Interviewer: The target is a bacterial type II toxin-antitoxin system toxin of the RelE/ParE family, with this sequence: MRIFKTRHFQRWVRKTALSDAALRKAVQEMTAGLIDTDLGGGVVKKRIGLAGRGKRGGARTLVATNKGNRWFFLFGFEKSERDNIGGDELQALQAYAADLLLLSAAHLDAAVADGALLEITDD

The starting binder is a nanobody, numbered sequentially along its chain: EVQLQASGGGLVQAGGSLRLSCAASGSTYNIIVKAWYRQSPGKERELVAKSKAGKTSYADSVKGRFTISNDAAKNTVDLQMNSLKPEDTAVYYCNAQTLIFRGARIGVEDVWGQGTQVTVSS

Predicted starting complex, target first:
Amino acid sequence: MRIFKTRHFQRWVRKTALSDAALRKAVQEMTAGLIDTDLGGGVVKKRIGLAGRGKRGGARTLVATNKGNRWFFLFGFEKSERDNIGGDELQALQAYAADLLLLSAAHLDAAVADGALLEITDD
Amino acid sequence: EVQLQASGGGLVQAGGSLRLSCAASGSTYNIIVKAWYRQSPGKERELVAKSKAGKTSYADSVKGRFTISNDAAKNTVDLQMNSLKPEDTAVYYCNAQTLIFRGARIGVEDVWGQGTQVTVSS
Repeated sequence: MRIFKTRHFQRWVRKTALSDAALRKAVQEMTAGLIDTDLGGGVVKKRIGLAGRGKRGGARTLVATNKGNRWFFLFGFEKSERDNIGGDELQALQAYAADLLLLSAAHLDAAVADGALLEITDD
Repeated sequence: EVQLQASGGGLVQAGGSLRLSCAASGSTYNIIVKAWYRQSPGKERELVAKSKAGKTSYADSVKGRFTISNDAAKNTVDLQMNSLKPEDTAVYYCNAQTLIFRGARIGVEDVWGQGTQVTVSS
């Protein structure tokens, strides 16, 4: 099982209290079926709690996945920034997810080496 | 930011084949749509072939003769043109739509390559 962040997601997440450990835990929950919304087209929505923020202050993440061995954190936002994404935005993310989910292991390794994706590893 | 460079145009006899290539550079992992357009003298630019989310579509005038394909390893999108007709004579342009992030919003922007001339003689 491999877990990735896009460069945009990395730039956003570094401004939050979310760690790679919290993202790994979110993927474990999603493999057990704990997904807030299945948006179709390989895109799911997952809330992740933020330390020190209380129950309402969590982050919302949009994740590309085949619900198996591939997980890509694409986009994140806090509720204070917006409630949801629009239909055109979702269609763009779904096209992006489809391309990411077609990448071979060798292409994923190249994307990580190029810095286009950042891989979350076990440590 | 994405930059596109089209190549592979030229002169060919009717019934012949050409392969156009569009090389992408820059933030290529943000590309979500790839397309080829063409423009004949005195006509508007028209969509020829499009690749989005692993699916392809074609203008009716080229179906069965042209094939769009993507090579992720080379960061290229190619247009294989078979059974060429004089009516296919045009400047061909590659186009990409890229995912753009503006704060907490997601947008899409078009990027265009320079044209490459295809001339089909009878």

Designer: Every structure and binding effect discussed here is a prediction, not a measurement.

Interviewer: The first candidate is Y29I. The binder's Tyr29, in CDR1, rests against the target's Ala111 and Ala116. What does isoleucine do there?

Designer: It is predicted to strengthen binding. Ile29 keeps Ala116 and trades Ala111 for the target's Leu100, while the binder's Asn30 gains a hydrogen bond to the target's Tyr96. A compact, branched side chain probably suits this nonpolar patch and may help its neighbor settle. This candidate becomes the incumbent.

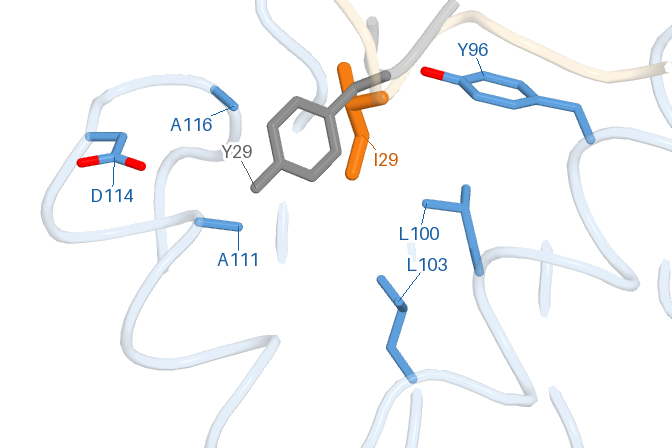
Y29I, with the old side chain gray, the new one orange, and target residues including Tyr96, Leu100, Ala111 and Ala116 blue. In every panel, a dashed line is a polar contact in that particular model; some don't hold up in repeat predictions, and the text doesn't count them.

Interviewer: In CDR3, the binder's Leu99 lies against the target's Ala92 and Tyr96. How does L99A fare?

Designer: Predicted affinity is lower, so leucine stays. Ala99 makes no consistent contact with the target, presumably because a methyl group cannot reach that helix. The binder's Phe101 picks up contact with Tyr96, but this does not appear to compensate.

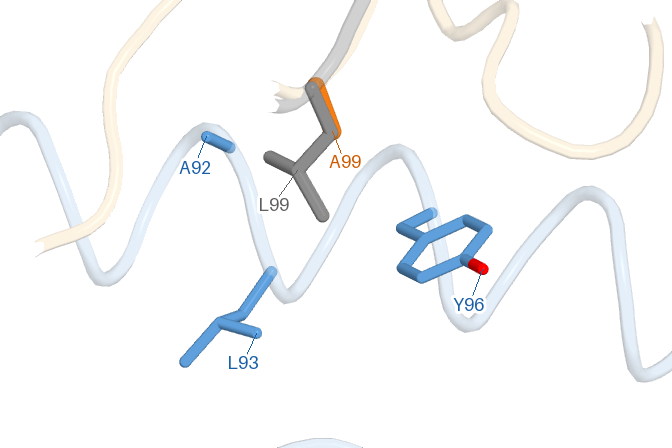
L99A beside the target's Ala92, Leu93 and Tyr96.

Interviewer: Also in CDR3, Ile106 touches the target's Phe75, Glu89 and Leu93, and its backbone hydrogen-bonds to Glu89. What about I106V?

Designer: That swap is predicted to be tolerated, with no clear gain. Valine loses Phe75 but retains Leu93 and Glu89, hydrogen bond included. A slightly shorter branched hydrocarbon seems to do most of the same job. The incumbent keeps Ile106.

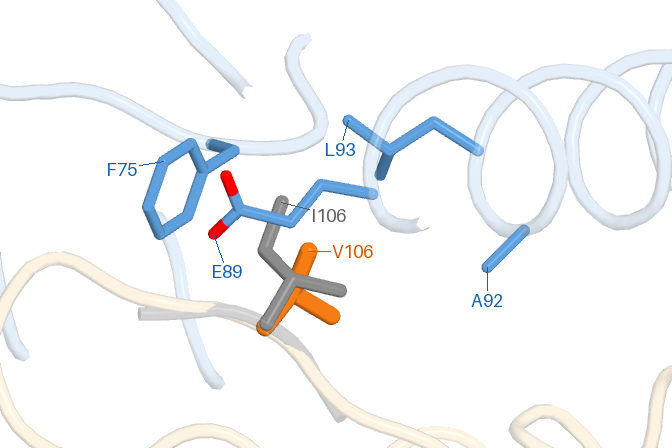
I106V with the target's Phe75, Glu89, Ala92 and Leu93.

Interviewer: L99H puts histidine where the binder's leucine meets the target's Ala92 and Tyr96. What happens?

Designer: It is computed to be strongly unfavorable and is dropped. No reliable bound arrangement emerges, so I cannot describe new contacts. One plausible reason is that a flat, polar ring fits poorly where an aliphatic side chain lies against the helix.

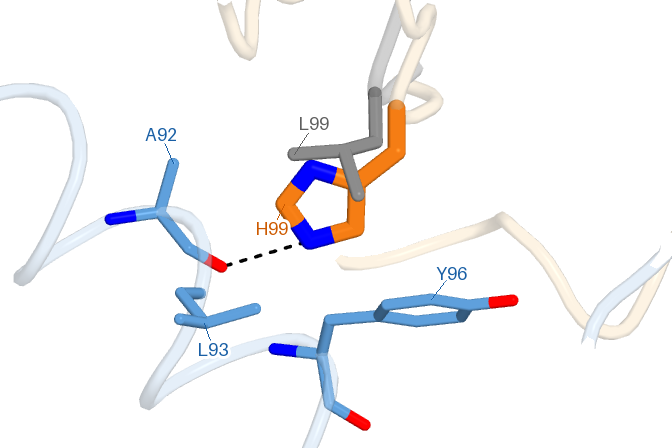
L99H and the target's Ala92, Leu93 and Tyr96.

Interviewer: Ala104, in CDR3, contacts the target's Glu81 and Arg82, with a backbone hydrogen bond to Arg82. What does A104G do?

Designer: Predicted affinity is essentially unchanged. Gly104 gives up the packing but preserves the hydrogen bond, which needs no side chain. That suggests the alanine's methyl group contributes little. With nothing gained, Ala104 remains.

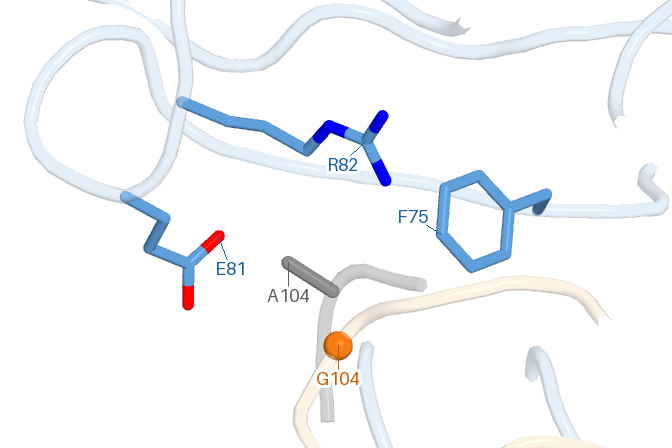
A104G near the target's Phe75, Glu81 and Arg82.

Interviewer: Over in CDR2, Gly54 only grazes the target's Asp99 and Leu102. How does G54N compare?

Designer: It performs about level with the incumbent in silico. Asn54 does settle against Leu102, but pairing a polar amide with a hydrocarbon side chain probably offers little. An added contact need not be a useful one, and the swap is not carried forward.

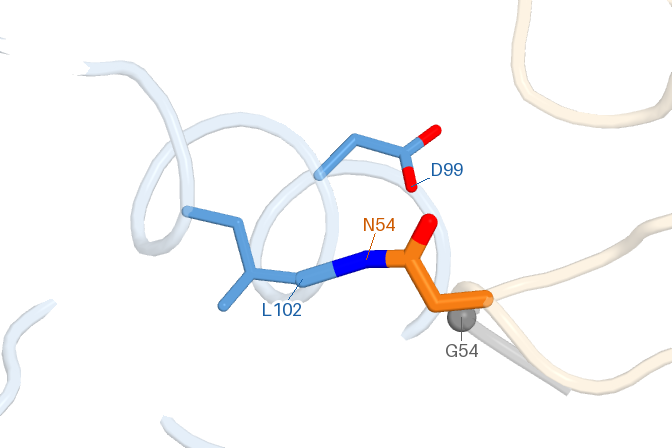
G54N alongside the target's Asp99 and Leu102.

Interviewer: Phe101, in CDR3, sits against the target's His8 and Phe75. What comes of F101E?

Designer: It is computed to be roughly neutral. Glu101 still touches Phe75 and forms a salt bridge with the target's Arg11. The His8 contact goes, as does the packing of the binder's Arg105 against the target's Arg82. The new charge pair may offset those losses, letting very different chemistries serve here. Phenylalanine stays.

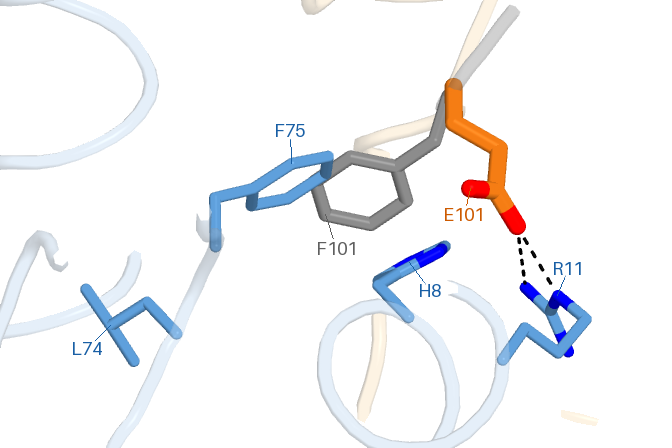
F101E among the target's His8, Arg11, Leu74 and Phe75.

Interviewer: Ile32, in CDR1, nestles against the target's Ala92, Ala95 and Tyr96. What is the prediction for I32W?

Designer: It is predicted to weaken binding greatly, so the incumbent stands. Trp32 keeps Ala95 and Tyr96 and reaches the target's Asp99, but loses Ala92. Elsewhere, the binder's Ala53 gains a backbone hydrogen bond to Asp99, and its Ala104 stops packing against the target's Arg82. The bulky ring may shift how the nanobody sits on the helix, at a cost the new contacts cannot repay.

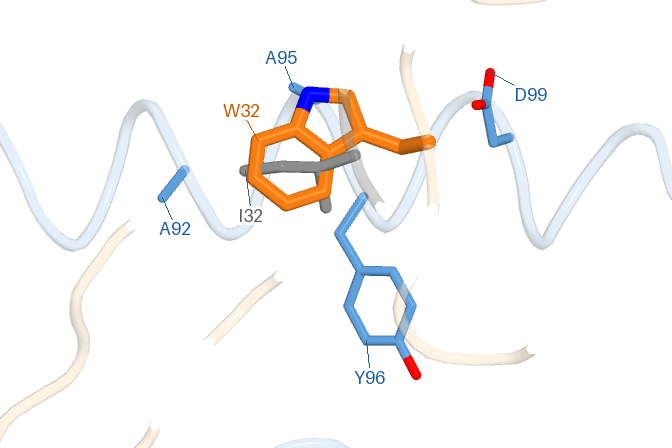
I32W with the target's Ala92, Ala95, Tyr96 and Asp99.

Interviewer: I106K replaces the binder's isoleucine that contacts the target's Phe75, Glu89 and Leu93. How does lysine do?

Designer: It is predicted to be severely damaging and is discarded. The bound position is too uncertain to assign contacts. Although Glu89 offers an opposite charge nearby, my inference is that this position mainly needs to cover nonpolar surface around Leu93, where burying a charge would be costly. The tolerance for valine fits that reading.

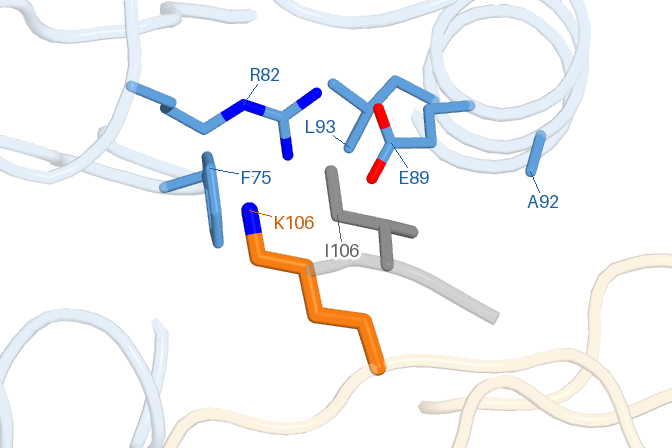
I106K laid onto the earlier design's pose, with the target's Phe75, Glu89 and Leu93.

Interviewer: A104S changes the binder's alanine that touches the target's Glu81 and Arg82. Does a hydroxyl matter?

Designer: Predicted affinity hardly moves, and alanine is retained. Like glycine, Ser104 keeps the backbone hydrogen bond to Arg82 without the packing. Among these small residues, the main chain seems to matter more than the side chain.

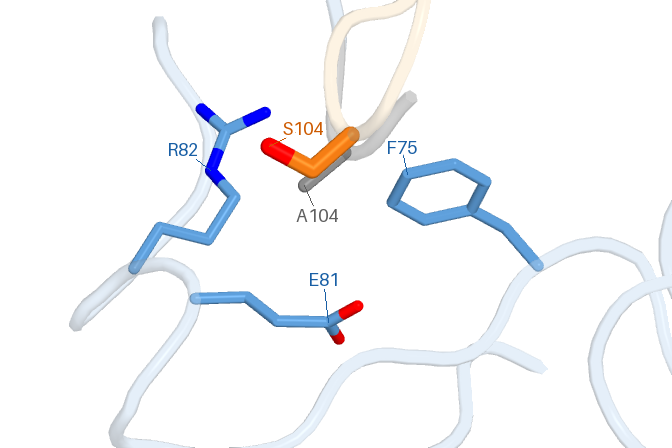
A104S beside the target's Phe75, Glu81 and Arg82.

Interviewer: And I32D, where the binder's isoleucine covers the target's Ala92, Ala95 and Tyr96?

Designer: That candidate underperforms in silico by a wide margin and is set aside. Asp32 holds on to Ala95 alone. A short carboxylate probably covers this surface poorly, and it would pay for shedding water with no positive partner among its contacts.

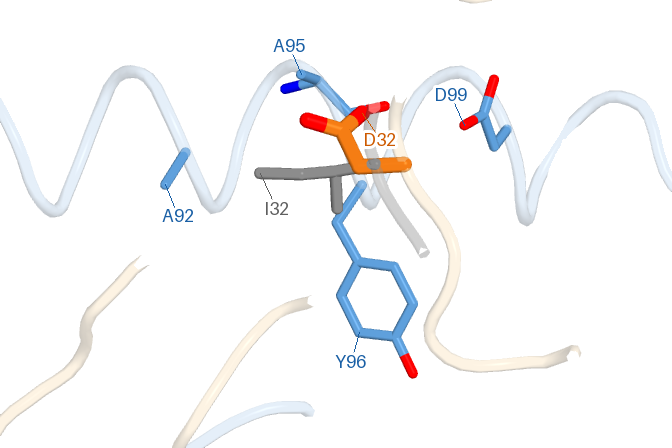
I32D near the target's Ala92, Ala95, Tyr96 and Asp99.

Interviewer: L99I exchanges the binder's leucine, against the target's Ala92 and Tyr96, for its isomer. What follows?

Designer: The swap is predicted to be advantageous, and it joins Y29I in the incumbent. Ile99 keeps those contacts and adds the target's Leu93. The binder's Phe101 also gains Tyr96, while its Ala104 loses packing against the target's Arg82. Branching closer to the backbone likely fits the helix better. The Phe101 contact appears with L99A too, so it is unlikely to explain the gain by itself.

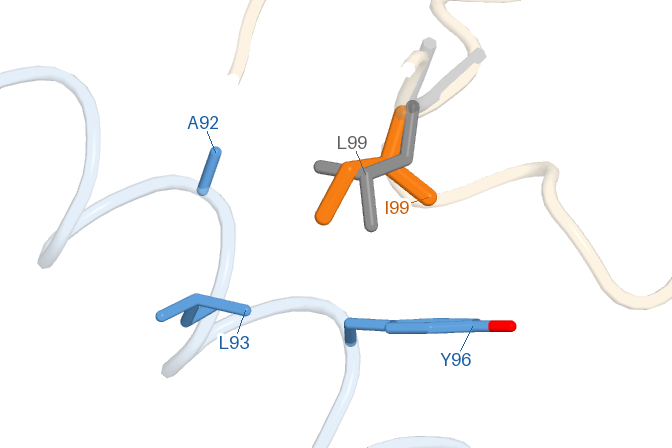
L99I alongside the target's Ala92, Leu93 and Tyr96.

Interviewer: In this incumbent, the binder's Ile32 still meets the target's Ala92, Ala95 and Tyr96. What does I32P give?

Designer: Much lower predicted affinity, so it is not adopted. Pro32 touches only Ala95. Proline's ring folds back onto the main chain, which probably leaves the patch poorly covered and may also distort CDR1.

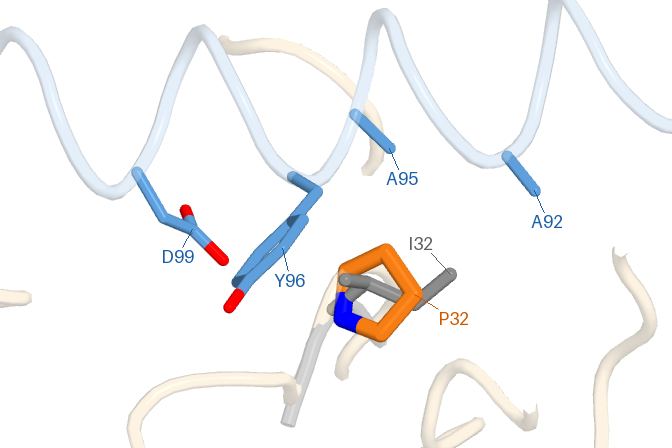
I32P and the target's Ala92, Ala95, Tyr96 and Asp99.

Interviewer: How about I32Y, replacing the same isoleucine against the target's Ala92, Ala95 and Tyr96?

Designer: It is computed to be unfavorable, though less so than the other swaps here. Tyr32 maintains Ala95 and Tyr96 but misses Ala92. Tryptophan, aspartate and proline all lose Ala92 as well, which suggests that isoleucine's shape is what spans this patch. Ile32 stays.

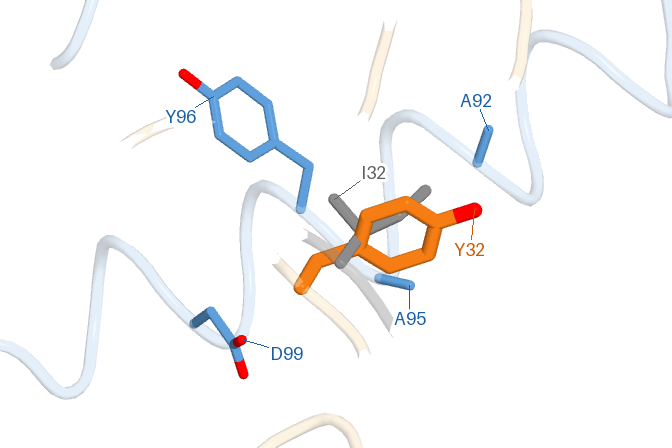
I32Y beside the target's Ala92, Ala95, Tyr96 and Asp99.

Interviewer: The binder's Ile29 now contacts the target's Leu100, Ala116 and Leu117. What is the effect of I29T?

Designer: It is predicted to weaken binding, and the incumbent holds. Thr29 merely brushes the target's Tyr96 and Ala116, with the leucine contacts gone. Threonine branches as isoleucine does, but it is shorter and polar, so reach and nonpolar character both seem relevant.

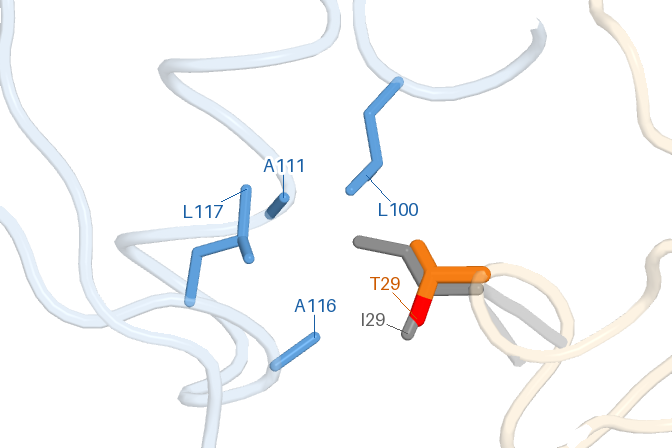
I29T with the target's Leu100, Ala111, Ala116 and Leu117.

Interviewer: I29P puts proline in place of that isoleucine on the target's Leu100, Ala116 and Leu117. How does it compare?

Designer: It underperforms sharply in silico and is left behind. Pro29 has only glancing contact with the target's Tyr96 and Ala116. That resembles threonine, so the contacts do not explain the larger penalty. Proline's restricted backbone may additionally disturb the loop.

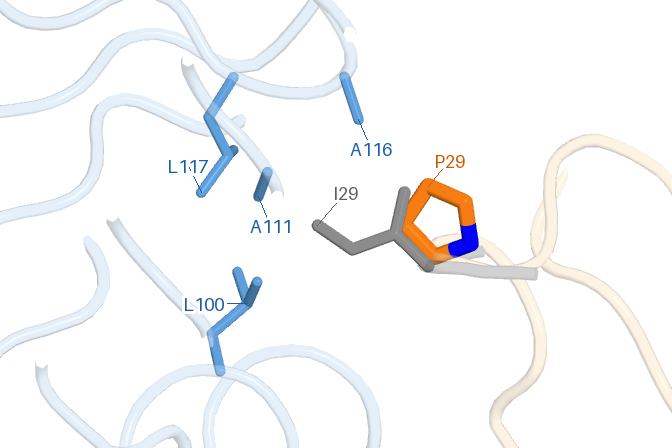
I29P near the target's Leu100, Ala111, Ala116 and Leu117.

Interviewer: Arg105, in CDR3, forms a salt bridge with the target's Glu89 and lies near the target's similarly charged Arg82. What does R105K do?

Designer: It is predicted to be tolerated, without an advantage, so arginine remains. Lys105 only skims the target's Phe75, Arg82 and Glu89. Losing an attraction and easing a repulsion may roughly cancel.

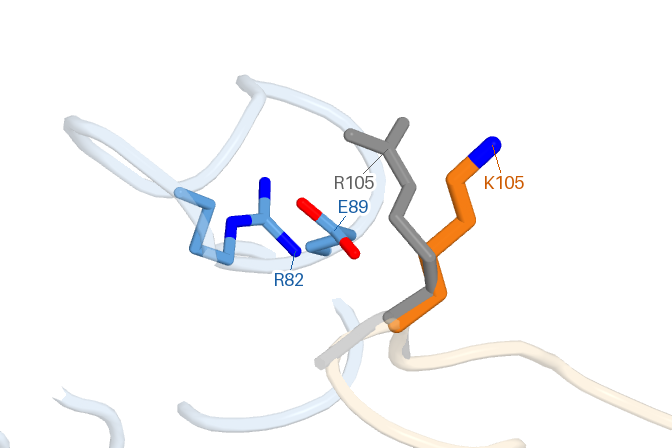
R105K alongside the target's Arg82 and Glu89.

Interviewer: Which design comes out best overall?

Designer: The one carrying Y29I/L99I. It outperforms the starting nanobody in silico, and its interface is predicted with confidence. Its sequence is: EVQLQASGGGLVQAGGSLRLSCAASGSTINIIVKAWYRQSPGKERELVAKSKAGKTSYADSVKGRFTISNDAAKNTVDLQMNSLKPEDTAVYYCNAQTIIFRGARIGVEDVWGQGTQVTVSS

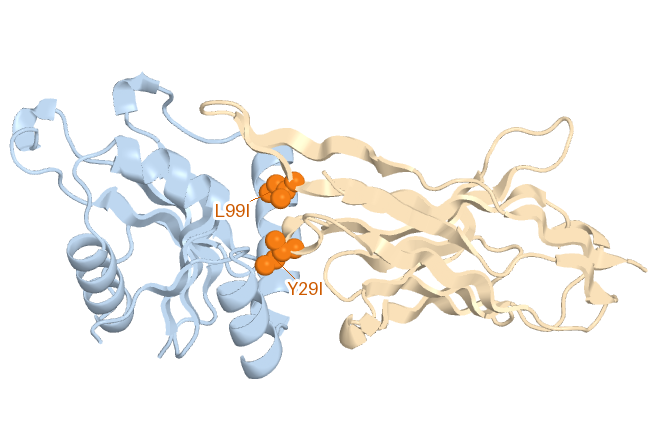
The whole final complex, with the target pale blue, the binder pale orange, and the Y29I/L99I side chains as orange spheres.

Interviewer: What does this target want from a binder?

Designer: The predictions favor medium-sized, branched, nonpolar side chains along the target's helical face at Ala92, Leu93, Ala95, Tyr96 and Leu100. Binder positions 29, 32, 99 and 106 appear to carry the interface. Isoleucine does best among the residues tried at 29, 32 and 99, and either isoleucine or valine serves at 106. Fine shape seems to count, since even leucine and isoleucine differ at 99.

Around that core, the modelled hydrogen bonds run from the binder's Asn30 to the target's Tyr96, and from the backbone at binder positions 104 and 106 to the target's Arg82 and Glu89, respectively. Other binder sites look more permissive: glycine or asparagine at 54, phenylalanine or glutamate at 101, a small residue at 104, and arginine or lysine at 105.

For predicted affinity, the things to avoid are charge at 32 or 106, proline at 29 or 32, large aromatic rings at 32, threonine at 29, and histidine or a side chain as short as alanine at 99.